Fitting a Minibinder to a Surface of Mixed Charge and Hydrocarbon

How does a small protein bind a surface where oily and charged side chains lie next to each other? Covering hydrocarbon is usually favorable, but covering a charge strips away its water, a cost that a polar partner has to repay. Our target, a plasmid stabilization protein from Methylobacterium, poses this problem at a mostly helical site where leucines, isoleucines and a tyrosine sit among acids and arginines.

The target sequence is: MAKLEVALQAQAIADLEALYDHIAQDSPDRAIAFIRRIRERCERLSEMPRAGRTRDDLRIGLRLVAFERRVVIAYALREDRLDILRVLYRGRDVEALLSEAEGDP

The starting design, a helical minibinder of 80 residues, is: MDEREELAEIVKELAKDIEARMILKAAAKIVGAEPGEGVLSPEYVKKLSPEQKKRYLSLLKELAPFNPEIQKLVEEVEKQ

Predicted starting complex, target first:
Amino acid sequence: MAKLEVALQAQAIADLEALYDHIAQDSPDRAIAFIRRIRERCERLSEMPRAGRTRDDLRIGLRLVAFERRVVIAYALREDRLDILRVLYRGRDVEALLSEAEGDP
Amino acid sequence: MDEREELAEIVKELAKDIEARMILKAAAKIVGAEPGEGVLSPEYVKKLSPEQKKRYLSLLKELAPFNPEIQKLVEEVEKQ
């Protein structure tokens, strides 16, 4: 089985930038460390891509995994890669944000 | 000035990685530059206070795993 590549989609990149900016107001070091841990989680997902809870009811192929109680990582398992769709912070309406088919929420 | 353009290309490559991009954002704030506008230029480092230089150097060391050319910059900054 070929190793899956991790691809951050545009919305996930924007989510991570917003998370960084929010935390970095207090501590840039903590913000960097948090982003690093999220990336490490995404890399572990690429090794065990079926670990997340399936939510095909929202979008075919969608999976969700919680991270440190504050974040939901939403991803899609493709044939040759793992697409990180969103990285949503606590209190965001995950279902509303992920049910859009045309792109950015 | 060729060196400055080479550093800008290194920044573009680093910014493809989200973690490196965030480190670059923190470094740019210290030197007062945009992440893609000479954040790695040694000329900006000469203007930093000793405390700012120490913080900037720490961030450069975190970038080193992403690009071996960064280690050269770390050594240059340490000499100042």
């Amino acid at each position: 089985m070929a190793k899956l590549e991790v691809a951050l989609q545009a919305q996930a990149i924007a989510d991570l930038e917003a998370l960084y900016d929010h935390i970095a107001q207090d501590s840039p070091d903590r913000a960097i460390a948090f982003i690093r841990r999220i990336r490490e989680r995404c890399e572990r997902l690429s090794e065990m891509p079926r670990a997340g809870r399936t939510r095909d009811d929202l979008r075919i192929g969608l999976r969700l995994v919680a991270f440190e109680r504050r974040v939901v990582i939403a991803y899609a398992l493709r044939e040759d890669r793992l697409d990180i769709l969103r990285v949503l912070y606590r209190g965001r309406d995950v279902e509303a944000l992920l049910s859009e088919a045309e792109g950015d929420p | 000035m060729d060196e400055r353009e080479e550093l800008a290309e290194i920044v573009k490559e680093l910014a493809k990685d989200i973690e490196a991009r965030m480190i670059l954002k923190a470094a740019a704030k210290i030197v007062g530059a945009e992440p893609g506008e000479g954040v790695l230029s040694p000329e900006y480092v000469k203007k930093l206070s000793p405390e700012q230089k120490k913080r900037y150097l720490s961030l450069l060391k975190e970038l080193a795993p992403f690009n071996p050319e960064i280690q050269k910059l770390v050594e240059e900054v340490e000499k100042q």

All the structures and binding outcomes here come from a model that predicts structure, and none has been measured. Each mutant is made from, and compared with, the best design so far, which we call the working design. Mutations are always in the binder.

We begin with isoleucine in place of Glu19 and lysine in place of Tyr44. The pair gives a predicted gain. Glu19, on the binder's second helix, lies against the target's Arg36 and forms salt bridges with Arg36 and Arg39. Isoleucine gives up the charge pairing, but rests against both arginines and also reaches the target's Ile35. An arginine has a hydrocarbon stalk beneath its charged tip, so a nonpolar neighbor can suit it well. Position 44, on the third helix, makes no lasting contact with the target as either residue. That makes Ile19 the likelier source of the gain, although this mutant cannot separate the mutations. Both go into the working design.

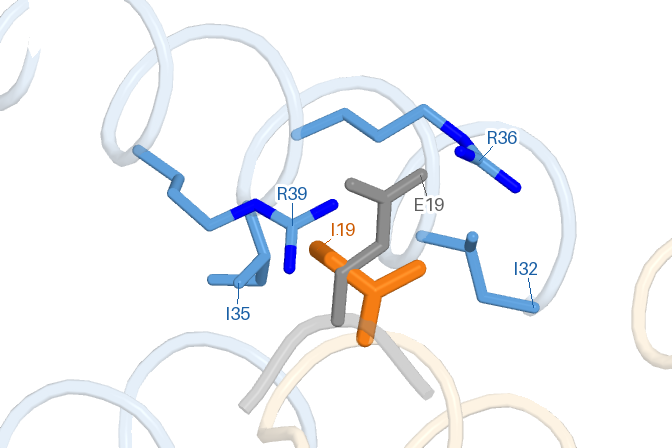
Isoleucine in place of Glu19 beside the target's Ile32, Ile35, Arg36 and Arg39, with the old side chain in gray, the new one in orange and target residues in blue. The close-ups each come from a single predicted structure, whose polar contacts are dashed; the text counts only contacts that most of the models share.

With alanine in place of Glu62, predicted binding is reduced. Glu62 reaches from the binder's fourth helix to form a salt bridge with the target's Arg36, whereas alanine, short and uncharged, keeps no regular contact with the target. The charge pair appears to be useful, perhaps especially now that position 19 offers Arg36 no acid. Glu62 stays.

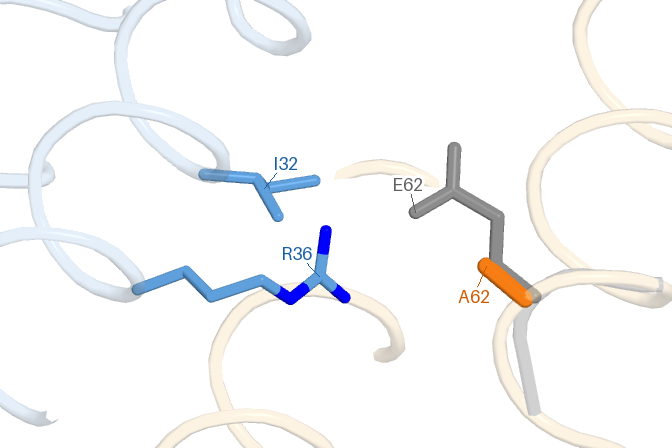
Alanine in place of Glu62, shown with the target's Ile32 and Arg36.

Now consider tyrosine in place of Met22. This mutant ranks far worse. Met22, on the second helix, leans on the target's Tyr20, and after the mutation the binder can no longer be placed on the target with confidence. There are thus no new contacts to interpret, but a reasonable inference is that a broad, rigid ring fits poorly where the flexible methionine can adapt. The mutation is dropped.

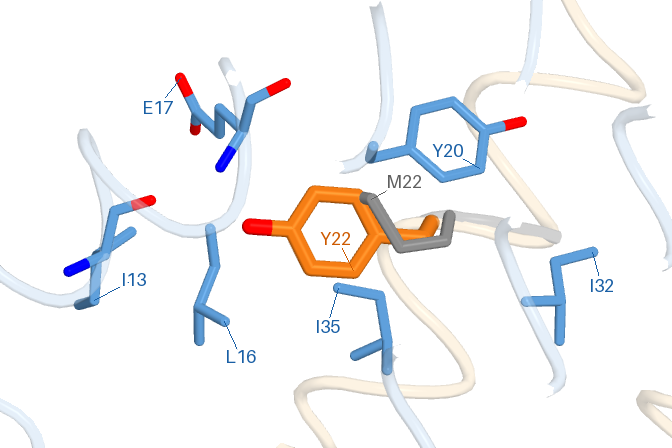
Tyrosine in place of Met22, among the target's Ile13, Leu16, Glu17, Tyr20, Ile32 and Ile35.

Tryptophan in place of Ile23 brings a large predicted loss. Ile23, also on the second helix, meets the target's Ile32 in a simple contact between hydrocarbons. With tryptophan, the prediction finds no reliable arrangement of the complex. Both residues are hydrophobic, so the difficulty probably lies in the size and shape of the indole ring. We keep Ile23.

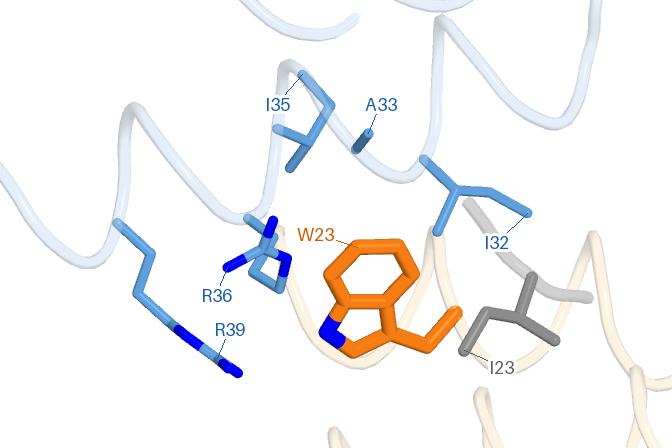
Tryptophan in place of Ile23, near the target's Ile32, Ala33, Ile35, Arg36 and Arg39.

The next mutant has phenylalanine in place of Leu59, and predicted binding is improved. From the fourth helix, leucine only grazes the target's Asp29 and Ile32, while phenylalanine settles against both. The ring seems to fill a gap that leucine leaves open. Comparison with positions 22 and 23 suggests that added bulk helps only where there is room waiting for it. Phe59 joins the working design.

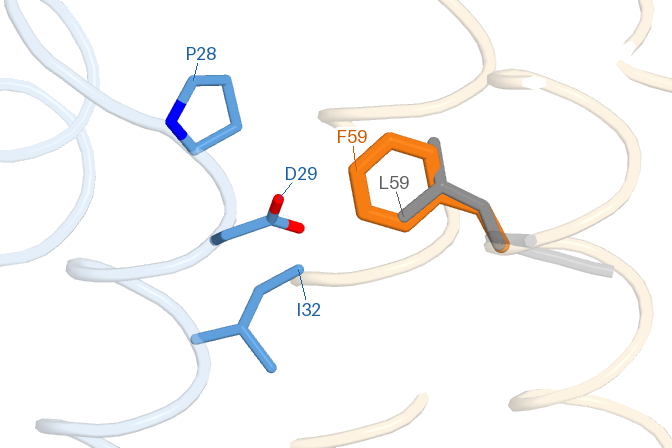
Phenylalanine in place of Leu59, with the target's Pro28, Asp29 and Ile32.

Valine in place of Ile19, together with leucine in place of Lys25, ranks worse. Valine, a carbon smaller than isoleucine, still touches the target's Arg36 and Arg39 but loses Ile35, which the binder's Ile18 now contacts. Farther along the second helix, Lys25 lies against the target's Tyr20 and pairs with its Asp21. Leucine preserves the tyrosine contact but cannot form the salt bridge. Either loss could account for the result, and neither mutation is kept.

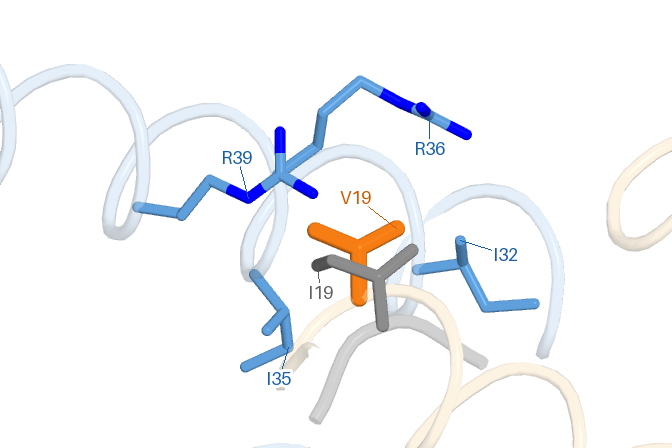
Valine in place of Ile19, shown with the target's Ile32, Ile35, Arg36 and Arg39.

Leucine in place of Glu9 leaves predicted binding essentially unchanged. Position 9 is on the binder's first helix, and neither side chain engages the target in any sustained way. Even exchanging a charge for a hydrocarbon can matter little away from the interface. The working design retains Glu9.

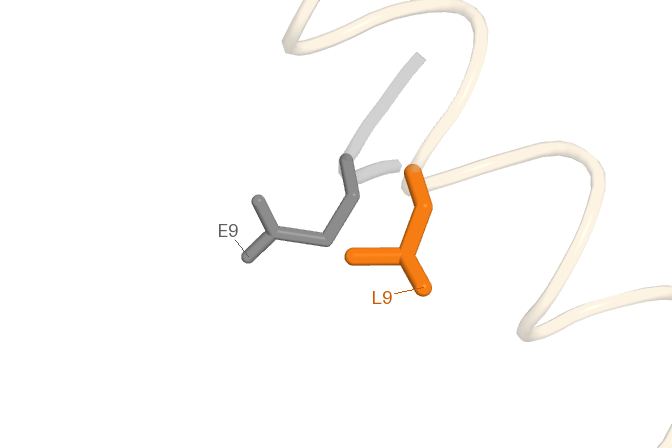
Leucine in place of Glu9, with no target residue near enough to be drawn.

Next come glutamate in place of Ile19 and phenylalanine in place of Met22. The result is a large predicted loss. Glutamate recovers its original salt bridges to the target's Arg36 and Arg39, but gives up the packing against Ile35 and Arg39. Phenylalanine keeps the contact with the target's Tyr20 and adds Leu16, Glu17 and Ile35. A longer list of contacts, then, need not mean a better fit. The ring may crowd its neighbors, as we suspect for tyrosine here, and the acid may suit position 19 less than isoleucine does, but we cannot divide the blame. Both are set aside.

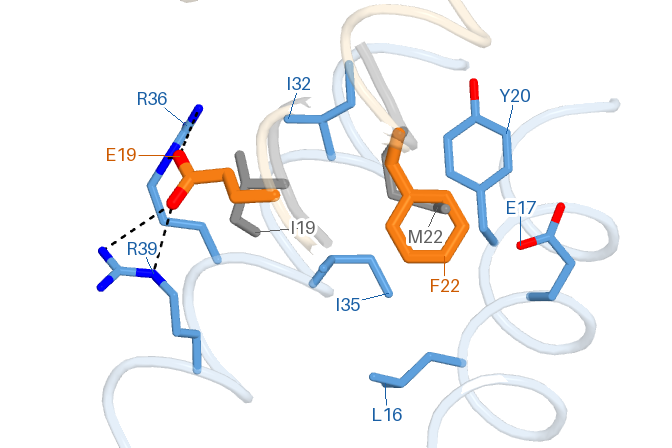
Phenylalanine in place of Met22 and glutamate in place of Ile19, with the target's Leu16, Glu17, Tyr20, Ile32, Ile35, Arg36 and Arg39.

With arginine in place of Lys25, the mutant ranks worse. Arginine lies against the target's Tyr20 and pairs with Asp21 just as lysine does, so the contacts do not explain the difference. Preserving a charge does not guarantee an equivalent side chain, and Lys25 remains.

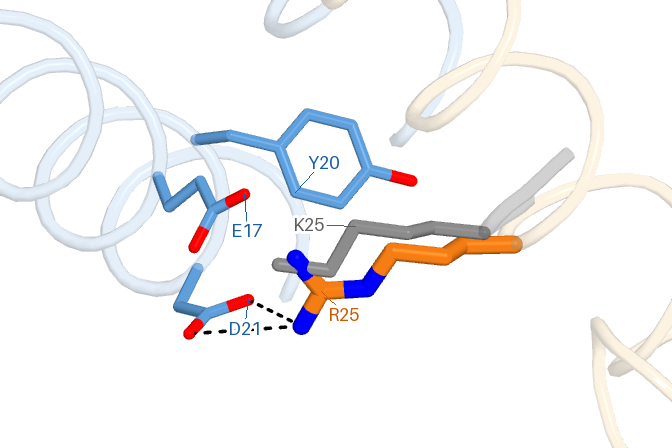
Arginine in place of Lys25, beside the target's Glu17, Tyr20 and Asp21.

Take alanine in place of Ile18 along with aspartate in place of Arg21. Predicted binding is sharply reduced. In the working design, both residues sit on the second helix, where Ile18 brushes the target's Leu8, Ile13, Leu16 and Arg39, and Arg21 forms a salt bridge with the target's Glu17. The mutant has no trustworthy bound structure. Alanine removes hydrocarbon from a largely nonpolar patch, and aspartate would set one acid opposite another. Either could be responsible, and neither is carried forward.

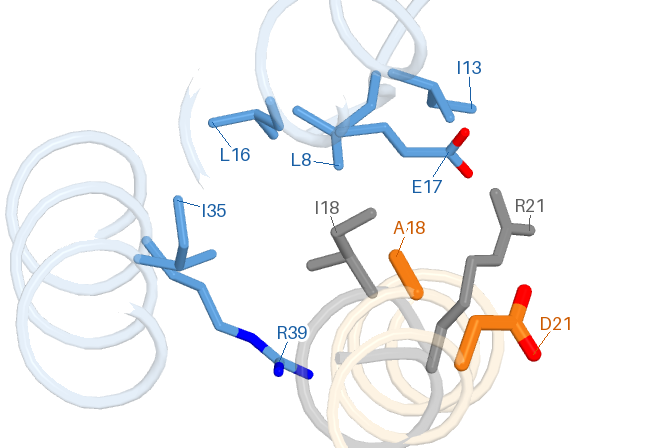
Alanine in place of Ile18 and aspartate in place of Arg21, with the mutant laid onto the earlier design's pose near the target's Leu8, Ile13, Leu16, Glu17, Ile35 and Arg39.

Asparagine in place of Ile19, combined with leucine in place of Lys25, ranks far worse. Ile19 normally covers the target's Ile35, Arg36 and Arg39, and Lys25 meets its Tyr20 and Asp21, but this mutant's position on the target is too uncertain to assign contacts. We do have a useful comparison, because the earlier mutant with Val19 and Leu25 differs from this one only at position 19 and suffers less. Asparagine is close to valine in size but polar, which suggests that the position prefers hydrocarbon. The working design stands.

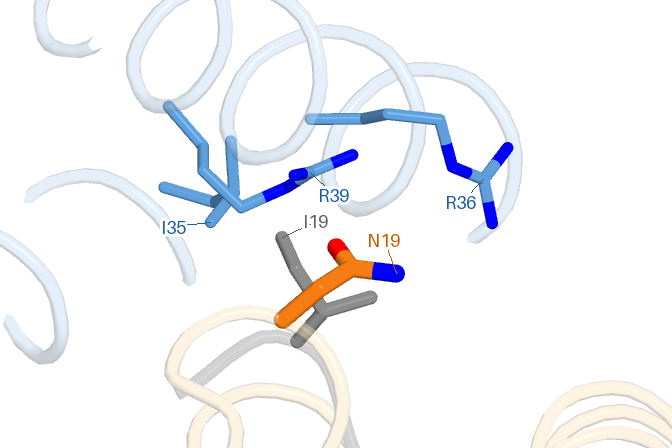
Asparagine in place of Ile19, with the target's Ile35, Arg36 and Arg39.

Another mutant carries tyrosine in place of Ile19 and arginine in place of Phe59, and it shows a large predicted loss. Tyrosine touches the target's Arg39 but loses Ile35 and Arg36. Arginine stays against the target's Ile32 and forms a salt bridge with Asp29. Elsewhere, the binder's Ala26 comes to rest on Ile32, and its Glu62 is no longer close to the like charge of Asp29. Several of these changes look helpful, yet they may be outweighed by poorer packing at position 19 or by removal of the ring at 59. Neither mutation is adopted.

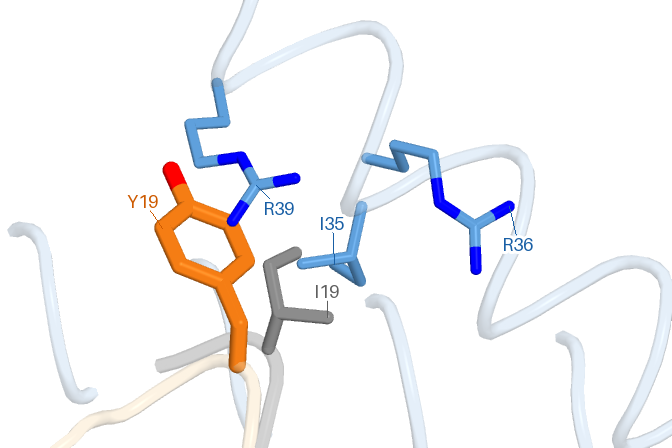
Tyrosine in place of Ile19, shown with the target's Ile35, Arg36 and Arg39.

Valine in place of Met22 yields a predicted gain. Valine contacts the target's Tyr20, as methionine does, and the new interaction appears a helical turn away, where the binder's Lys25 acquires a salt bridge to the target's Glu17. Perhaps the compact side chain lets the helix seat itself better, which would also fit the poor showing of the mutants with rings at 22. Val22 enters the working design.

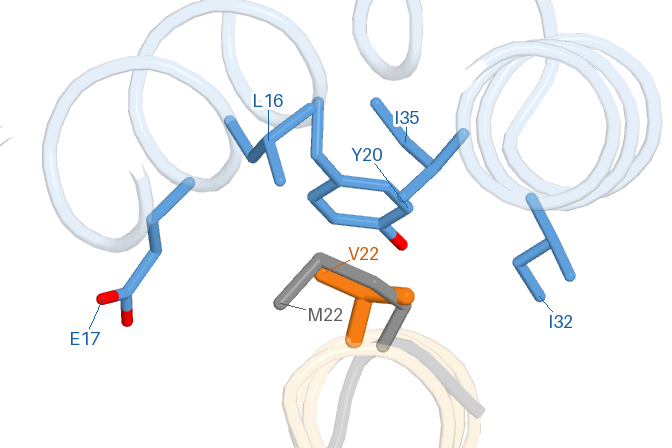
Valine in place of Met22, among the target's Leu16, Glu17, Tyr20, Ile32 and Ile35.

Now we see leucine in place of Lys25 on its own. Predicted binding is greatly reduced. Lysine at this stage pairs with the target's Glu17 and Asp21 while lying against Tyr20, and leucine holds on to none of them. Lysine seems suited to this spot because it offers both a hydrocarbon chain for the ring and a positive tip for the acids. The loss is larger than in the mutant with Val19 and Leu25, so the cost of a mutation may depend on its surroundings. We keep Lys25.

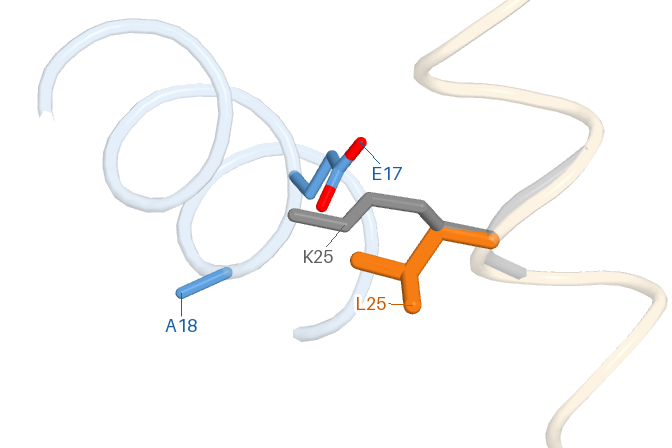
Leucine in place of Lys25, with the old binder laid onto the new pose beside the target's Glu17 and Ala18.

With isoleucine in place of Val22 and isoleucine in place of Ala26, the mutant ranks far worse. Ile22 adds the target's Ile32 and Ile35 to its contact with Tyr20. Ala26, on the same helix, makes a backbone hydrogen bond to that tyrosine, which Ile26 exchanges for packing. The binder's Ile18 gains a contact with the target's Leu8, but Lys25 loses the target's Glu17 and Tyr20, and Phe59 loses its Ile32. The added bulk seems to shift the binder at the expense of existing contacts, though we cannot say which mutation matters more. Both are discarded.

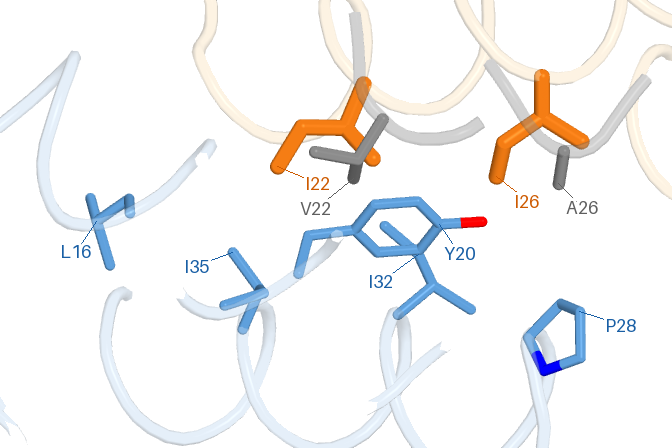
Isoleucine in place of both Val22 and Ala26, with the target's Leu16, Tyr20, Pro28, Ile32 and Ile35.

Arginine in place of Asp17 produces a large predicted loss. The binder's Asp17, in the loop just before the second helix, forms a salt bridge with the target's Arg39. After the charge reversal, no dependable complex emerges. Replacing an attraction with a repulsion between arginines is the likely reason, and Asp17 is retained.

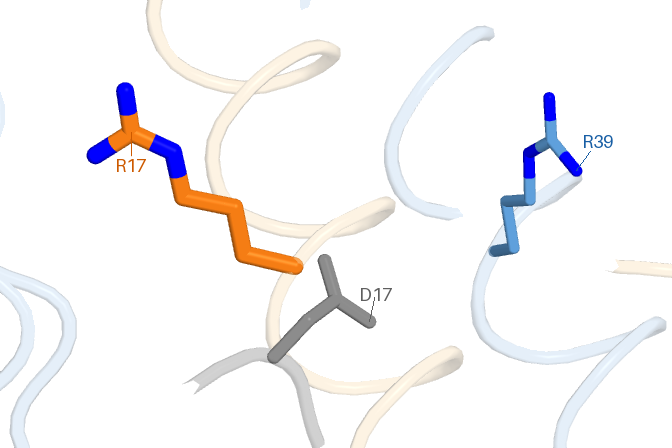
Arginine in place of Asp17, shown with the target's Arg39.

The best design overall carries Ile19, Val22, Lys44 and Phe59. It ranks far better than the starting design, and its interface is predicted with confidence.

Its sequence is: MDEREELAEIVKELAKDIIARVILKAAAKIVGAEPGEGVLSPEKVKKLSPEQKKRYLSFLKELAPFNPEIQKLVEEVEKQ

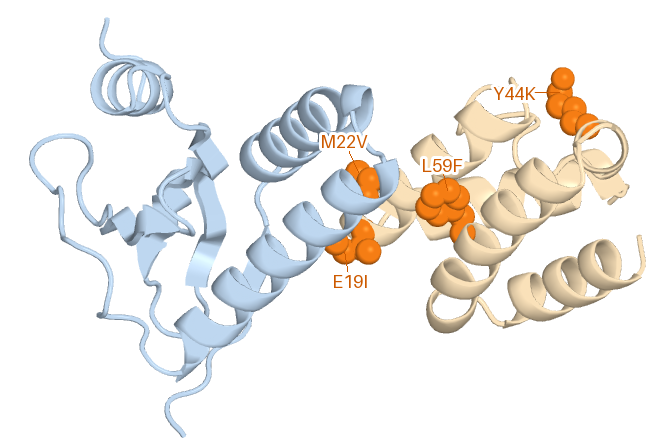
The whole final complex, with the target in pale blue, the binder in pale orange and the side chains that differ from the start as orange spheres.

What does this target want from a binder? The predictions favor a closely fitted nonpolar center, carried mainly by the second helix. That means isoleucine at 19 against the target's Ile35, Arg36 and Arg39, a compact valine at 22 against Tyr20, and isoleucine at 23 against Ile32. The binder's Ile18 covers the target's Leu16, and the small Ala26 makes its backbone hydrogen bond to Tyr20. An aromatic ring is favored at 59, where the fourth helix reaches toward the target's Asp29 and Ile32.

Around that center, the predictions favor complementary charges: acids at binder positions 17 and 62 for the target's Arg39 and Arg36, arginine at 21 for its Glu17, and lysine at 25, in preference to arginine or leucine, for its Glu17 and Asp21. They argue against removing or reversing these charges, against large rings at 22 and 23 and, on the less direct evidence of paired mutations, against polar residues at 19 and extra bulk at 22 and 26 together.